Target sequence, thioredoxin from Serendipita: MITEITSADQFRQVITQDAISIVDYHAPWCGPSKAILPMFAQLSELYNRINFYKVDVDEHAQLTQEAGARVYPTFIIYRGGAKVQTISGANPEGLTTLIKSAVRQA

Starting binder, a 79-residue minibinder: QVPIELNDRDRATLAAFRAWMKSMPLAELRRIAAKGSRDTLFRIVEHLMFQQFPDADESREDPLAAVARRLLREYLAAN

The predicted pose of the binder on its target:
Amino acid sequence: MITEITSADQFRQVITQDAISIVDYHAPWCGPSKAILPMFAQLSELYNRINFYKVDVDEHAQLTQEAGARVYPTFIIYRGGAKVQTISGANPEGLTTLIKSAVRQA
Amino acid sequence: QVPIELNDRDRATLAAFRAWMKSMPLAELRRIAAKGSRDTLFRIVEHLMFQQFPDADESREDPLAAVARRLLREYLAAN
């Protein structure tokens, strides 16, 4: 299940957990970002050892800027408040590999 | 009217922006064009620029966003 981030406070709370979180920096005006979202949702149901989140880049511009997300979608793995890894662009194979690697670290 | 001299990468970025406008519902384009936050158009241009050119020069972002805003306004006036 993907959880939508609705506030900066919530975002800070979830990324500082010891649990591994993956965040989709999603642009609703971007075809590729929209196209990969169903796969991200499917992966969120398969790999429940990590937490899946989505940030709307227009609703949370400051969070997006601070993350350095300039190409959409951008997926960032967080643990304990630190970025662990980033991939940018709608790359289904890269996303799957990233998630499987993160699950191994969980 | 173009406020800057465009290079080949700028022209490619603006071509992608024109293609993006044509792919979007007019209602969505009008919503984006409505005055509120300039950040959305900037973010669209930034995305299109760095998607094509990961090593792009950040100094091109603001001038190109200004051109893109004019293009969007002209496109909506014609449609």
């Amino acid at each position: 299940m993907i959880t939508e981030i609705t506030s900066a406070d919530q975002f800070r709370q979830v990324i500082t957990q010891d649990a591994i979180s993956i965040v989709d920096y999603h642009a609703p005006w971007c075809g590729p970002s929209k196209a990969i979202l169903p796969m991200f949702a499917q992966l969120s149901e398969l790999y429940n050892r990590i937490n899946f989140y989505k940030v709307d880049v227009d609703e949370h511009a400051q969070l997006t800027q601070e993350a350095g997300a300039r190409v959409y979608p951008t997926f960032i793995i967080y643990r304990g408040g630190a970025k662990v890894q980033t991939i940018s662009g709608a790359n289904p194979e890269g996303l799957t590999t990233l998630i499987k690697s993160a699950v191994r670290q969980a | 009217q173009v406020p800057i001299e465009l290079n080949d990468r700028d022209r490619a970025t603006l071509a992608a922006f024109r293609a993006w406008m044509k792919s979007m519902p007019l209602a969505e384009l009008r919503r984006i064009a409505a005055k509120g936050s300039r950040d959305t158009l900037f973010r669209i241009v930034e995305h299109l620029m760095f998607q094509q050119f990961p090593d792009a020069d950040e100094s091109r972002e603001d001038p190109l966003a200004a051109v893109a805003r004019r293009l969007l306004r002209e496109y909506l006036a014609a449609n």

The site is built mostly from target loops, which supply W29, C30, V57, D58, R70, V71 and Y72, along with A61 from a helix. The starting binder meets it mainly with helix 3, while helix 1, a loop and helix 4 add further contacts. All structures and outcomes here reflect how a prediction model sees the interface, and none is a lab measurement. Each design is made from, and compared with, the best one so far, called the parent.

## Design 1: R43I/F50E

Both changes fall on binder helix 3, where R43 lies against target V57 and forms a salt bridge with target D58, and F50 rests on target R70. The design ranks far lower than the parent, and the model cannot place it reliably. Losing the salt bridge is a plausible cause, though the new charge at position 50 may contribute.

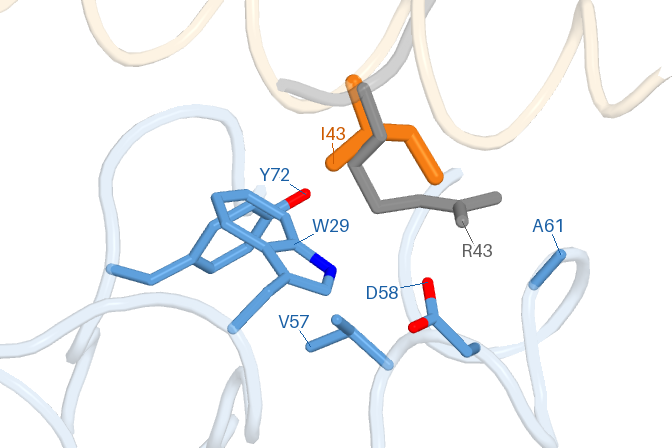
R43I laid onto the parent's pose, with the old side chain gray, the new one orange, and target residues including V57 and D58 blue. Each close-up shows one of several predicted models, with close polar atoms joined by dashes; the text counts only contacts that most of the models share.

## Design 2: H47N/A78R

Binder H47, on helix 3, touches target W29, C30, V71 and Y72 and hydrogen-bonds to the Y72 backbone. A78, on helix 4, has no lasting target contact. This pair is expected to hurt. N47 keeps the hydrogen bond but loses C30 and V71, and R78 stays out of the interface. A small amide probably fills this spot less well than a ring.

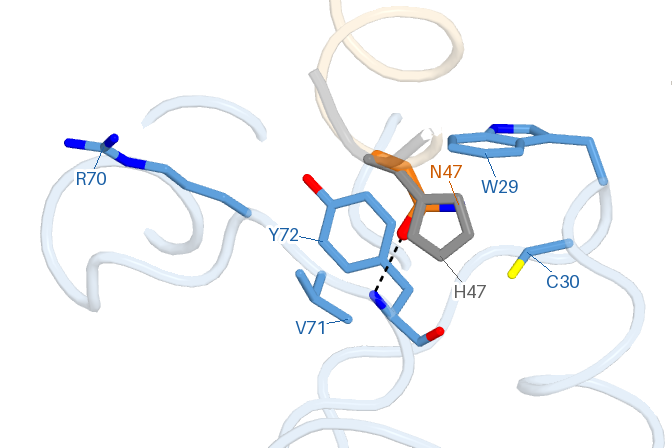
H47N among target W29, C30, V71 and Y72.

## Design 3: F50Q/S59K

In the parent, F50 leans on target R70, while S59 on helix 4 does not engage the target. The result is expected to be a weaker binder. Q50 still reaches R70 and K59 adds no contact, so the partners are unchanged. A polar amide may be a poorer cover for the hydrocarbon stem of the arginine.

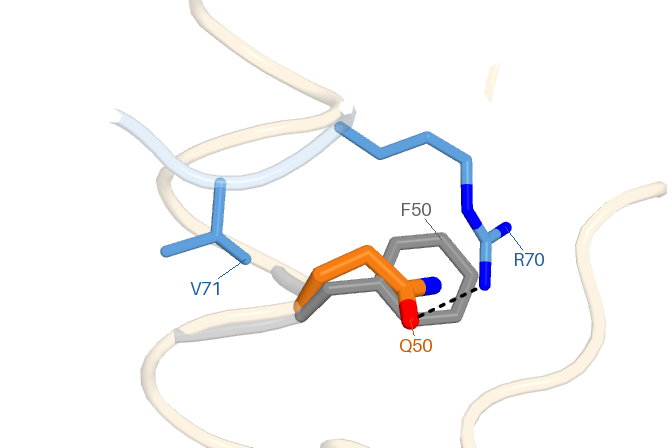
F50Q beside target R70 and V71.

## Design 4: I44D/E46Q

On binder helix 3, I44 sits against target W29 and E46 against target R70. Together the changes are predicted to be very harmful, and no dependable binding mode emerges. Burying a carboxylate against tryptophan is likely costly, and removing a negative charge beside R70 could add to the damage.

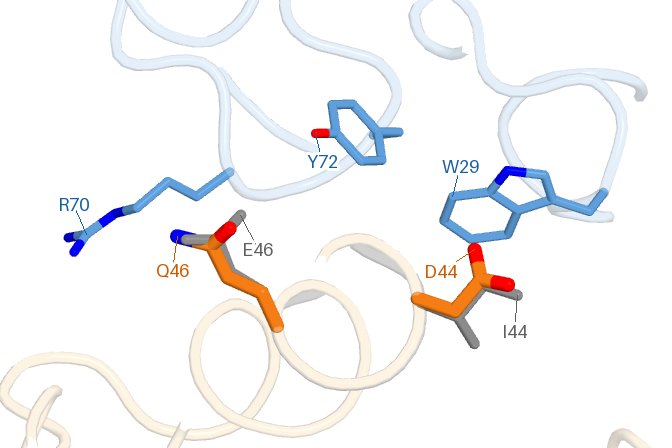
I44D/E46Q laid onto the parent's pose, near target W29, R70 and Y72.

## Design 5: E46H/Q51M

Binder E46 contacts target R70, and Q51, further along helix 3, only grazes target V71. This design ranks much lower. Its placement is too uncertain to read contacts from. Histidine may suit the arginine less well than glutamate does, but its effect cannot be separated from that of M51.

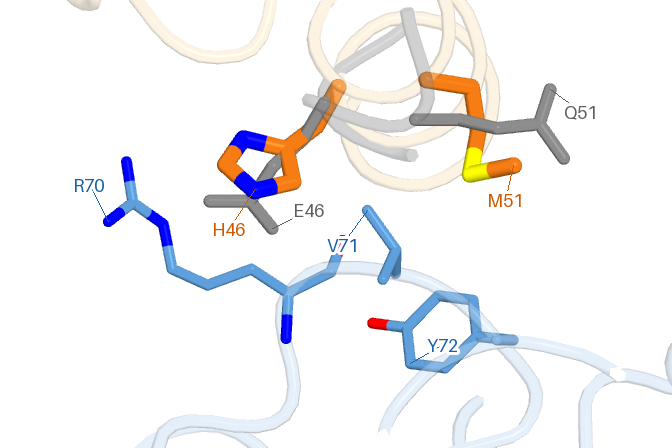
E46H/Q51M with target R70, V71 and Y72.

## Design 6: S23T/I44V

S23, on binder helix 1, makes no consistent target contact, while I44 lies against target W29. The pair is predicted to be helpful, and this design becomes the parent. V44 still touches W29, and T23 remains off the interface. The contacts do not explain the gain, though a smaller nonpolar side chain might let the tryptophan settle more comfortably.

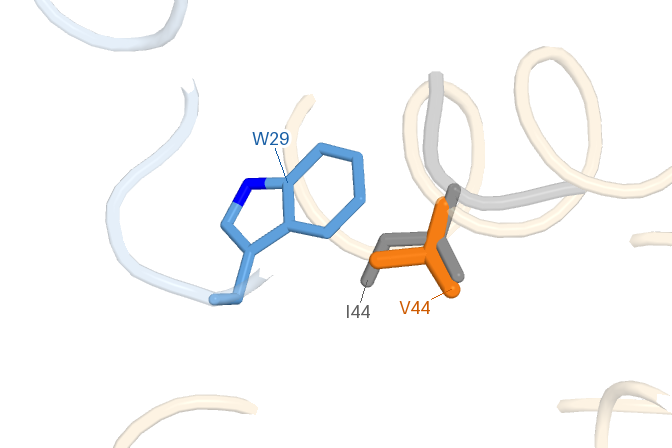
I44V next to target W29.

## Design 7: R43S/V44I

In the new parent, R43 touches target W29, V57 and Y72 and pairs with target D58. V44, which returns here to isoleucine, touches W29. A much weaker binder is expected. S43 only brushes W29, D58 and Y72, while I44 keeps its contact. Serine, short and neutral, probably cannot replace either the reach or the charge of arginine, and the reversal at 44 may cost something too.

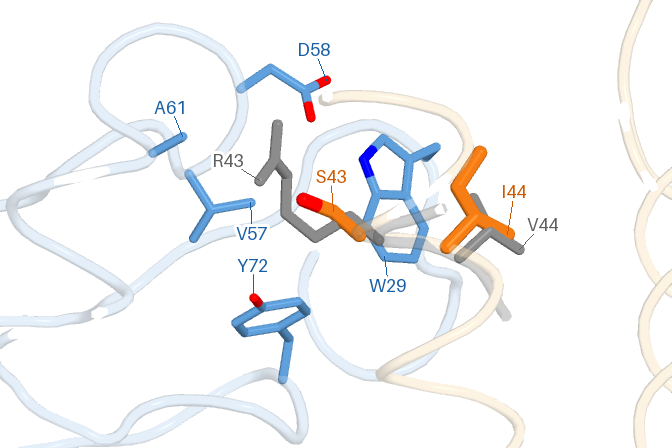
R43S/V44I facing target W29, V57, D58 and Y72.

## Design 8: R43L/E46D

These changes replace binder R43, the salt-bridge partner of target D58, and shorten binder E46, which lies along target R70. They are expected to hurt badly. The model finds no convincing arrangement of the two chains. Leucine offers D58 no charge, and aspartate has less reach toward R70, so either could be responsible.

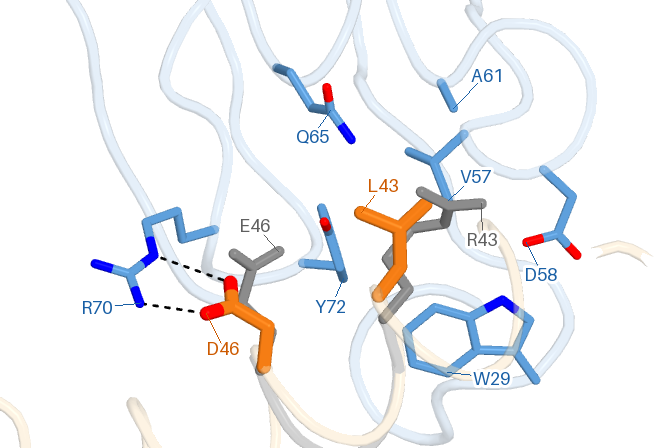
R43L/E46D with target residues including W29, D58 and R70.

## Design 9: R43D/E58D

Both parent residues form salt bridges: binder R43 with target D58, and binder E58, on helix 4, with target R70. The design ranks far lower, with no trustworthy pose. An acid at position 43 would likely repel target D58, and the shorter acid on helix 4 may struggle to reach R70.

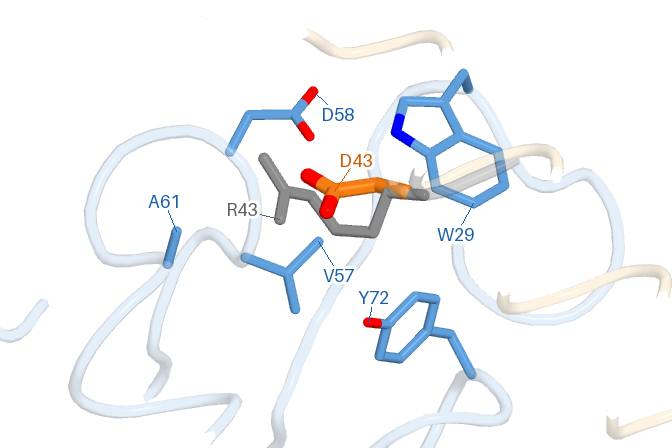
R43D near target W29, V57, D58 and Y72.

## Design 10: T40Y/R43L

Binder T40 skims target W29 and D58, one turn of helix 3 before R43 and its bridge to D58. This combination is predicted to be very harmful. The binder's position is left unresolved. Leucine again removes the positive charge, the likely common thread among the changes at 43, and a bulky tyrosine may also crowd the site.

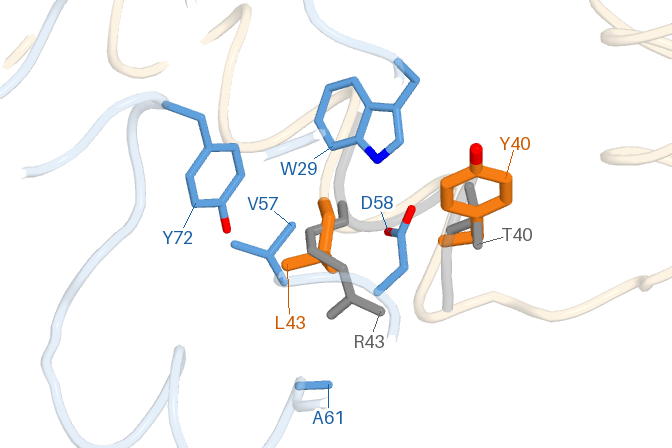
T40Y/R43L beside target W29, V57, D58 and Y72.

## Design 11: F42R/F50L/Q51T

All three positions are on binder helix 3. F42 has no regular target contact, F50 rests on target R70, and Q51 just reaches target V71. The design is expected to be a stronger binder and is carried forward as the parent.

The new residues keep the contacts of the old ones, but binder E46 and E61 each gain a salt bridge with R70. Leucine may give the arginine room to settle among these acids while still covering its stem. No single change can be credited, however.

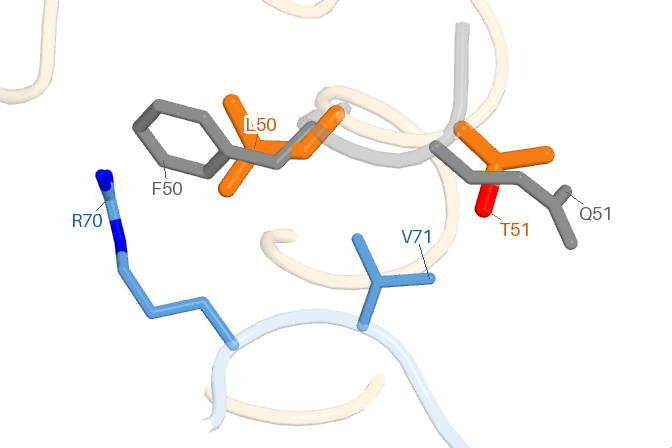
F50L/Q51T against target R70 and V71.

## Design 12: S37G/T40V

Early in binder helix 3, S37 holds no contact with the target, and T40 lightly touches target W29 and D58. The design ranks higher, so both changes join the parent. V40 now sits against D58, while G37 makes no contact. Trading a hydroxyl for a methyl may improve the fit, although glycine could also act through the shape of the helix.

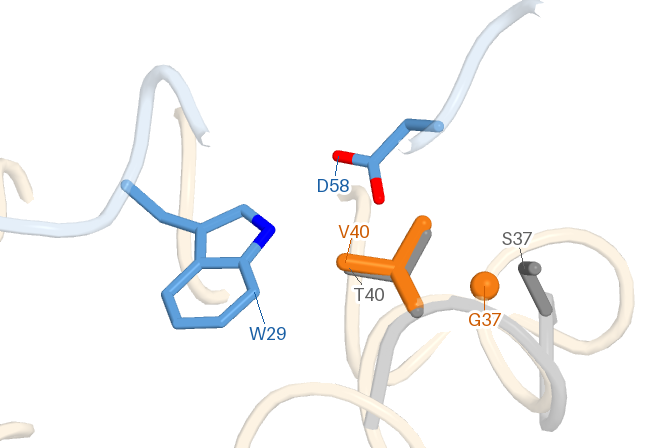
S37G/T40V with target W29 and D58.

## Design 13: H47M/E58L

Binder H47 nestles among target W29, C30, V71 and Y72, hydrogen-bonded to the Y72 backbone. Binder E58 lies against target R70 and pairs with its charge. Replacing both is expected to hurt greatly, and the model no longer settles on a pose. Neither nonpolar side chain is suited to the polar interaction it replaces, which probably explains the drop.

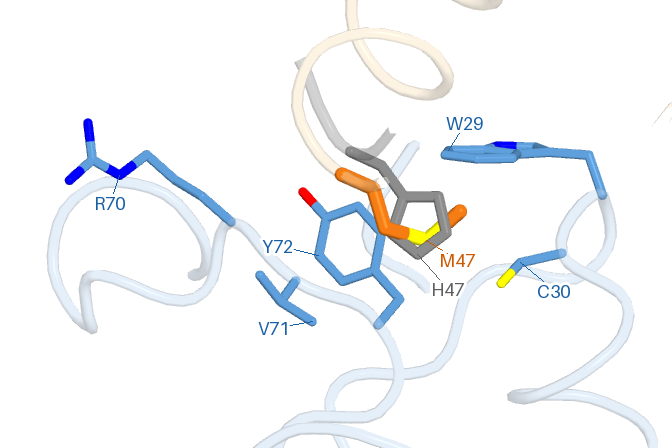
H47M amid target W29, C30, V71 and Y72.

## Design 14: I32R/D39G

Neither I32, on binder helix 2, nor D39, on helix 3, is in sustained contact with the target. The design ranks lower. R32 now reaches target W29 and G39 touches nothing steadily, so the contacts leave the loss unexplained. The binder's fold may suffer from losing a hydrophobic residue or from a flexible glycine within a helix.

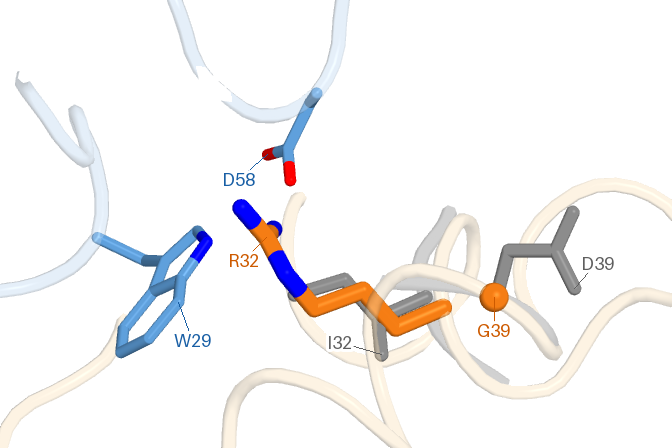
I32R/D39G with target W29 and D58.

## Design 15: E46D/L50M

Binder E46 and L50 both press against target R70, and E46 also forms a salt bridge with it. The changes are predicted to be harmful. D46 keeps the bridge and M50 keeps the contact, yet binder E58 and E61 both lose their hold on R70. Even these conservative swaps may shift the arginine away from helix 4.

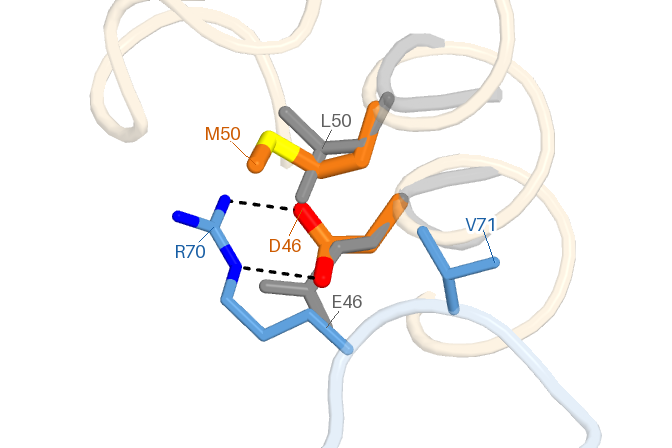
E46D/L50M beside target R70 and V71.

## Design 16: E46Y/L50D/E61Q

In the parent, E46 and helix 4's E61 form salt bridges with target R70, and L50 lies alongside it. A weaker binder is expected from this trio. D50 makes a new bridge to R70, but Y46 and Q61 fall out of contact and binder E58 no longer fits closely against the arginine. A relocated acid apparently cannot stand in for the original arrangement.

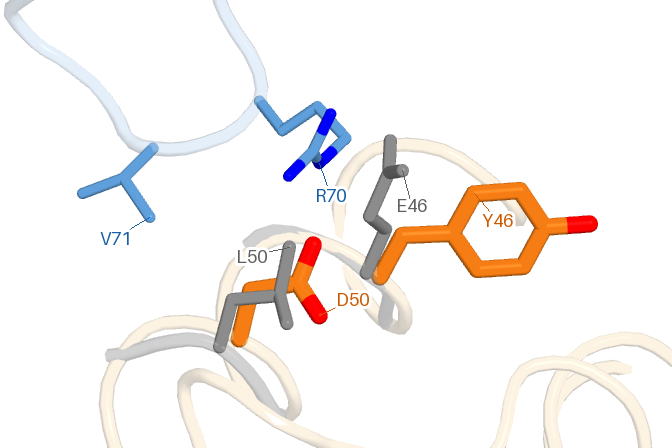
E46Y/L50D near target R70 and V71.

## Design 17: W20H/V44I

Binder W20, on helix 1, touches target W29 and hydrogen-bonds to its backbone, and V44 touches the same tryptophan. The design ranks far lower. H20 and I44 preserve these interactions, and the only loss is the close packing of binder R43 against target D58, which hardly explains so large a drop. The smaller ring may cover W29 less well, or isoleucine may crowd it.

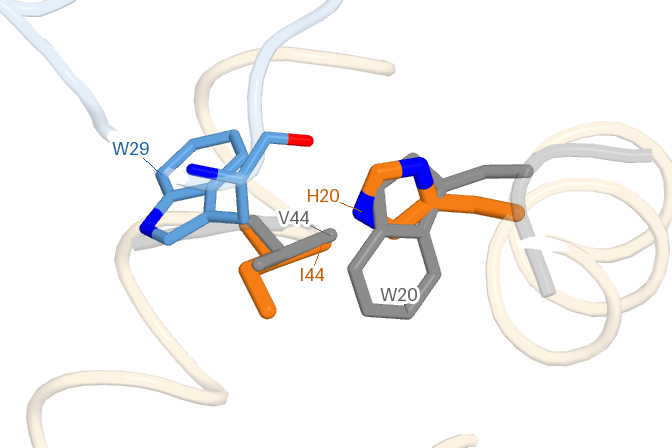
W20H/V44I around target W29.

## Design 18: R43E/E61R

Binder R43 pairs with target D58, and binder E61 with target R70. Reversing both charges is predicted to be very harmful. No reliable complex is modelled, probably because each new side chain would face a target residue of like charge.

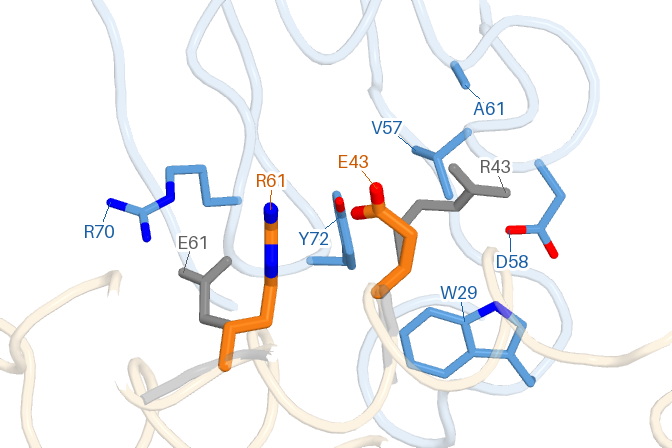
R43E/E61R laid onto the parent's pose, with target residues including D58 and R70.

## Design 19: L50F/E58Q

Binder L50 and E58 both lie against target R70, E58 with a salt bridge. Restoring phenylalanine and neutralizing the acid is expected to hurt. F50 still contacts R70, but Q58 only grazes it, and binder E46 and E61 lose their bridges. Those bridges appeared when leucine arrived in design 11, which suggests the larger ring interferes, though neither design isolates that change.

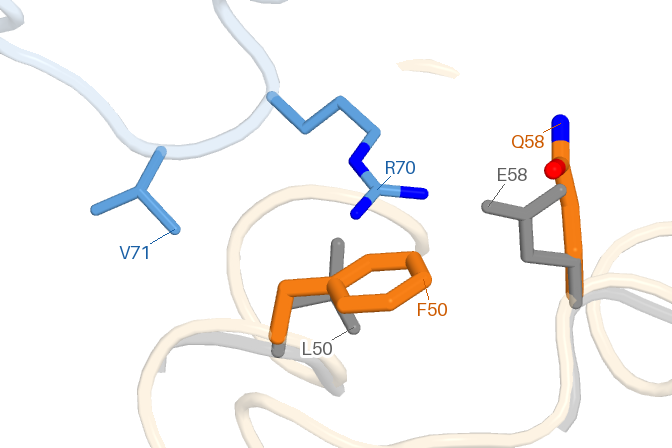
L50F/E58Q next to target R70 and V71.

## The final design

The best overall is design 12, which carries S23T/S37G/T40V/F42R/I44V/F50L/Q51T. It ranks far higher than the starting binder, and its interface is predicted with confidence.

Final sequence: QVPIELNDRDRATLAAFRAWMKTMPLAELRRIAAKGGRDVLRRVVEHLMLTQFPDADESREDPLAAVARRLLREYLAAN

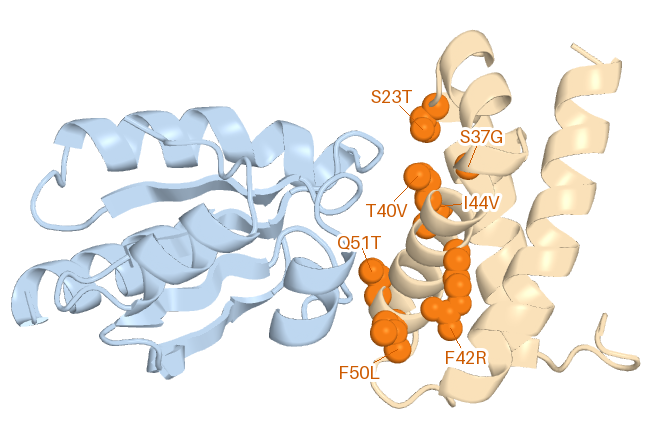
The whole final complex, with the target pale blue, the binder pale orange, and side chains that differ from the start as orange spheres.

## What the target wants

The predictions favor a binder that covers target W29 and meets target D58 and R70 with opposite charges. Because changes always came in groups, the preference at any one position is an inference.

Around target W29, the favored binder residues are W20, with its backbone hydrogen bond, and nonpolar M24 and V44. Binder H47 provides a ring that spans target W29, C30, V71 and Y72 while hydrogen-bonding to the Y72 backbone. Opposite target D58, the predictions favor the long, positive R43 with a small, nonpolar V40 nearby, and every design that replaces R43 ranks far lower. Target R70 is best served by glutamates at binder positions 46, 58 and 61, with leucine at 50 beside them.

The predictions argue against removing or reversing these charges, shortening the glutamates, replacing the rings at 20 and 47, or putting polar side chains at 44 and 50. A gained or preserved contact is not enough to make a change favorable, particularly when it costs neighboring residues their salt bridges to target R70.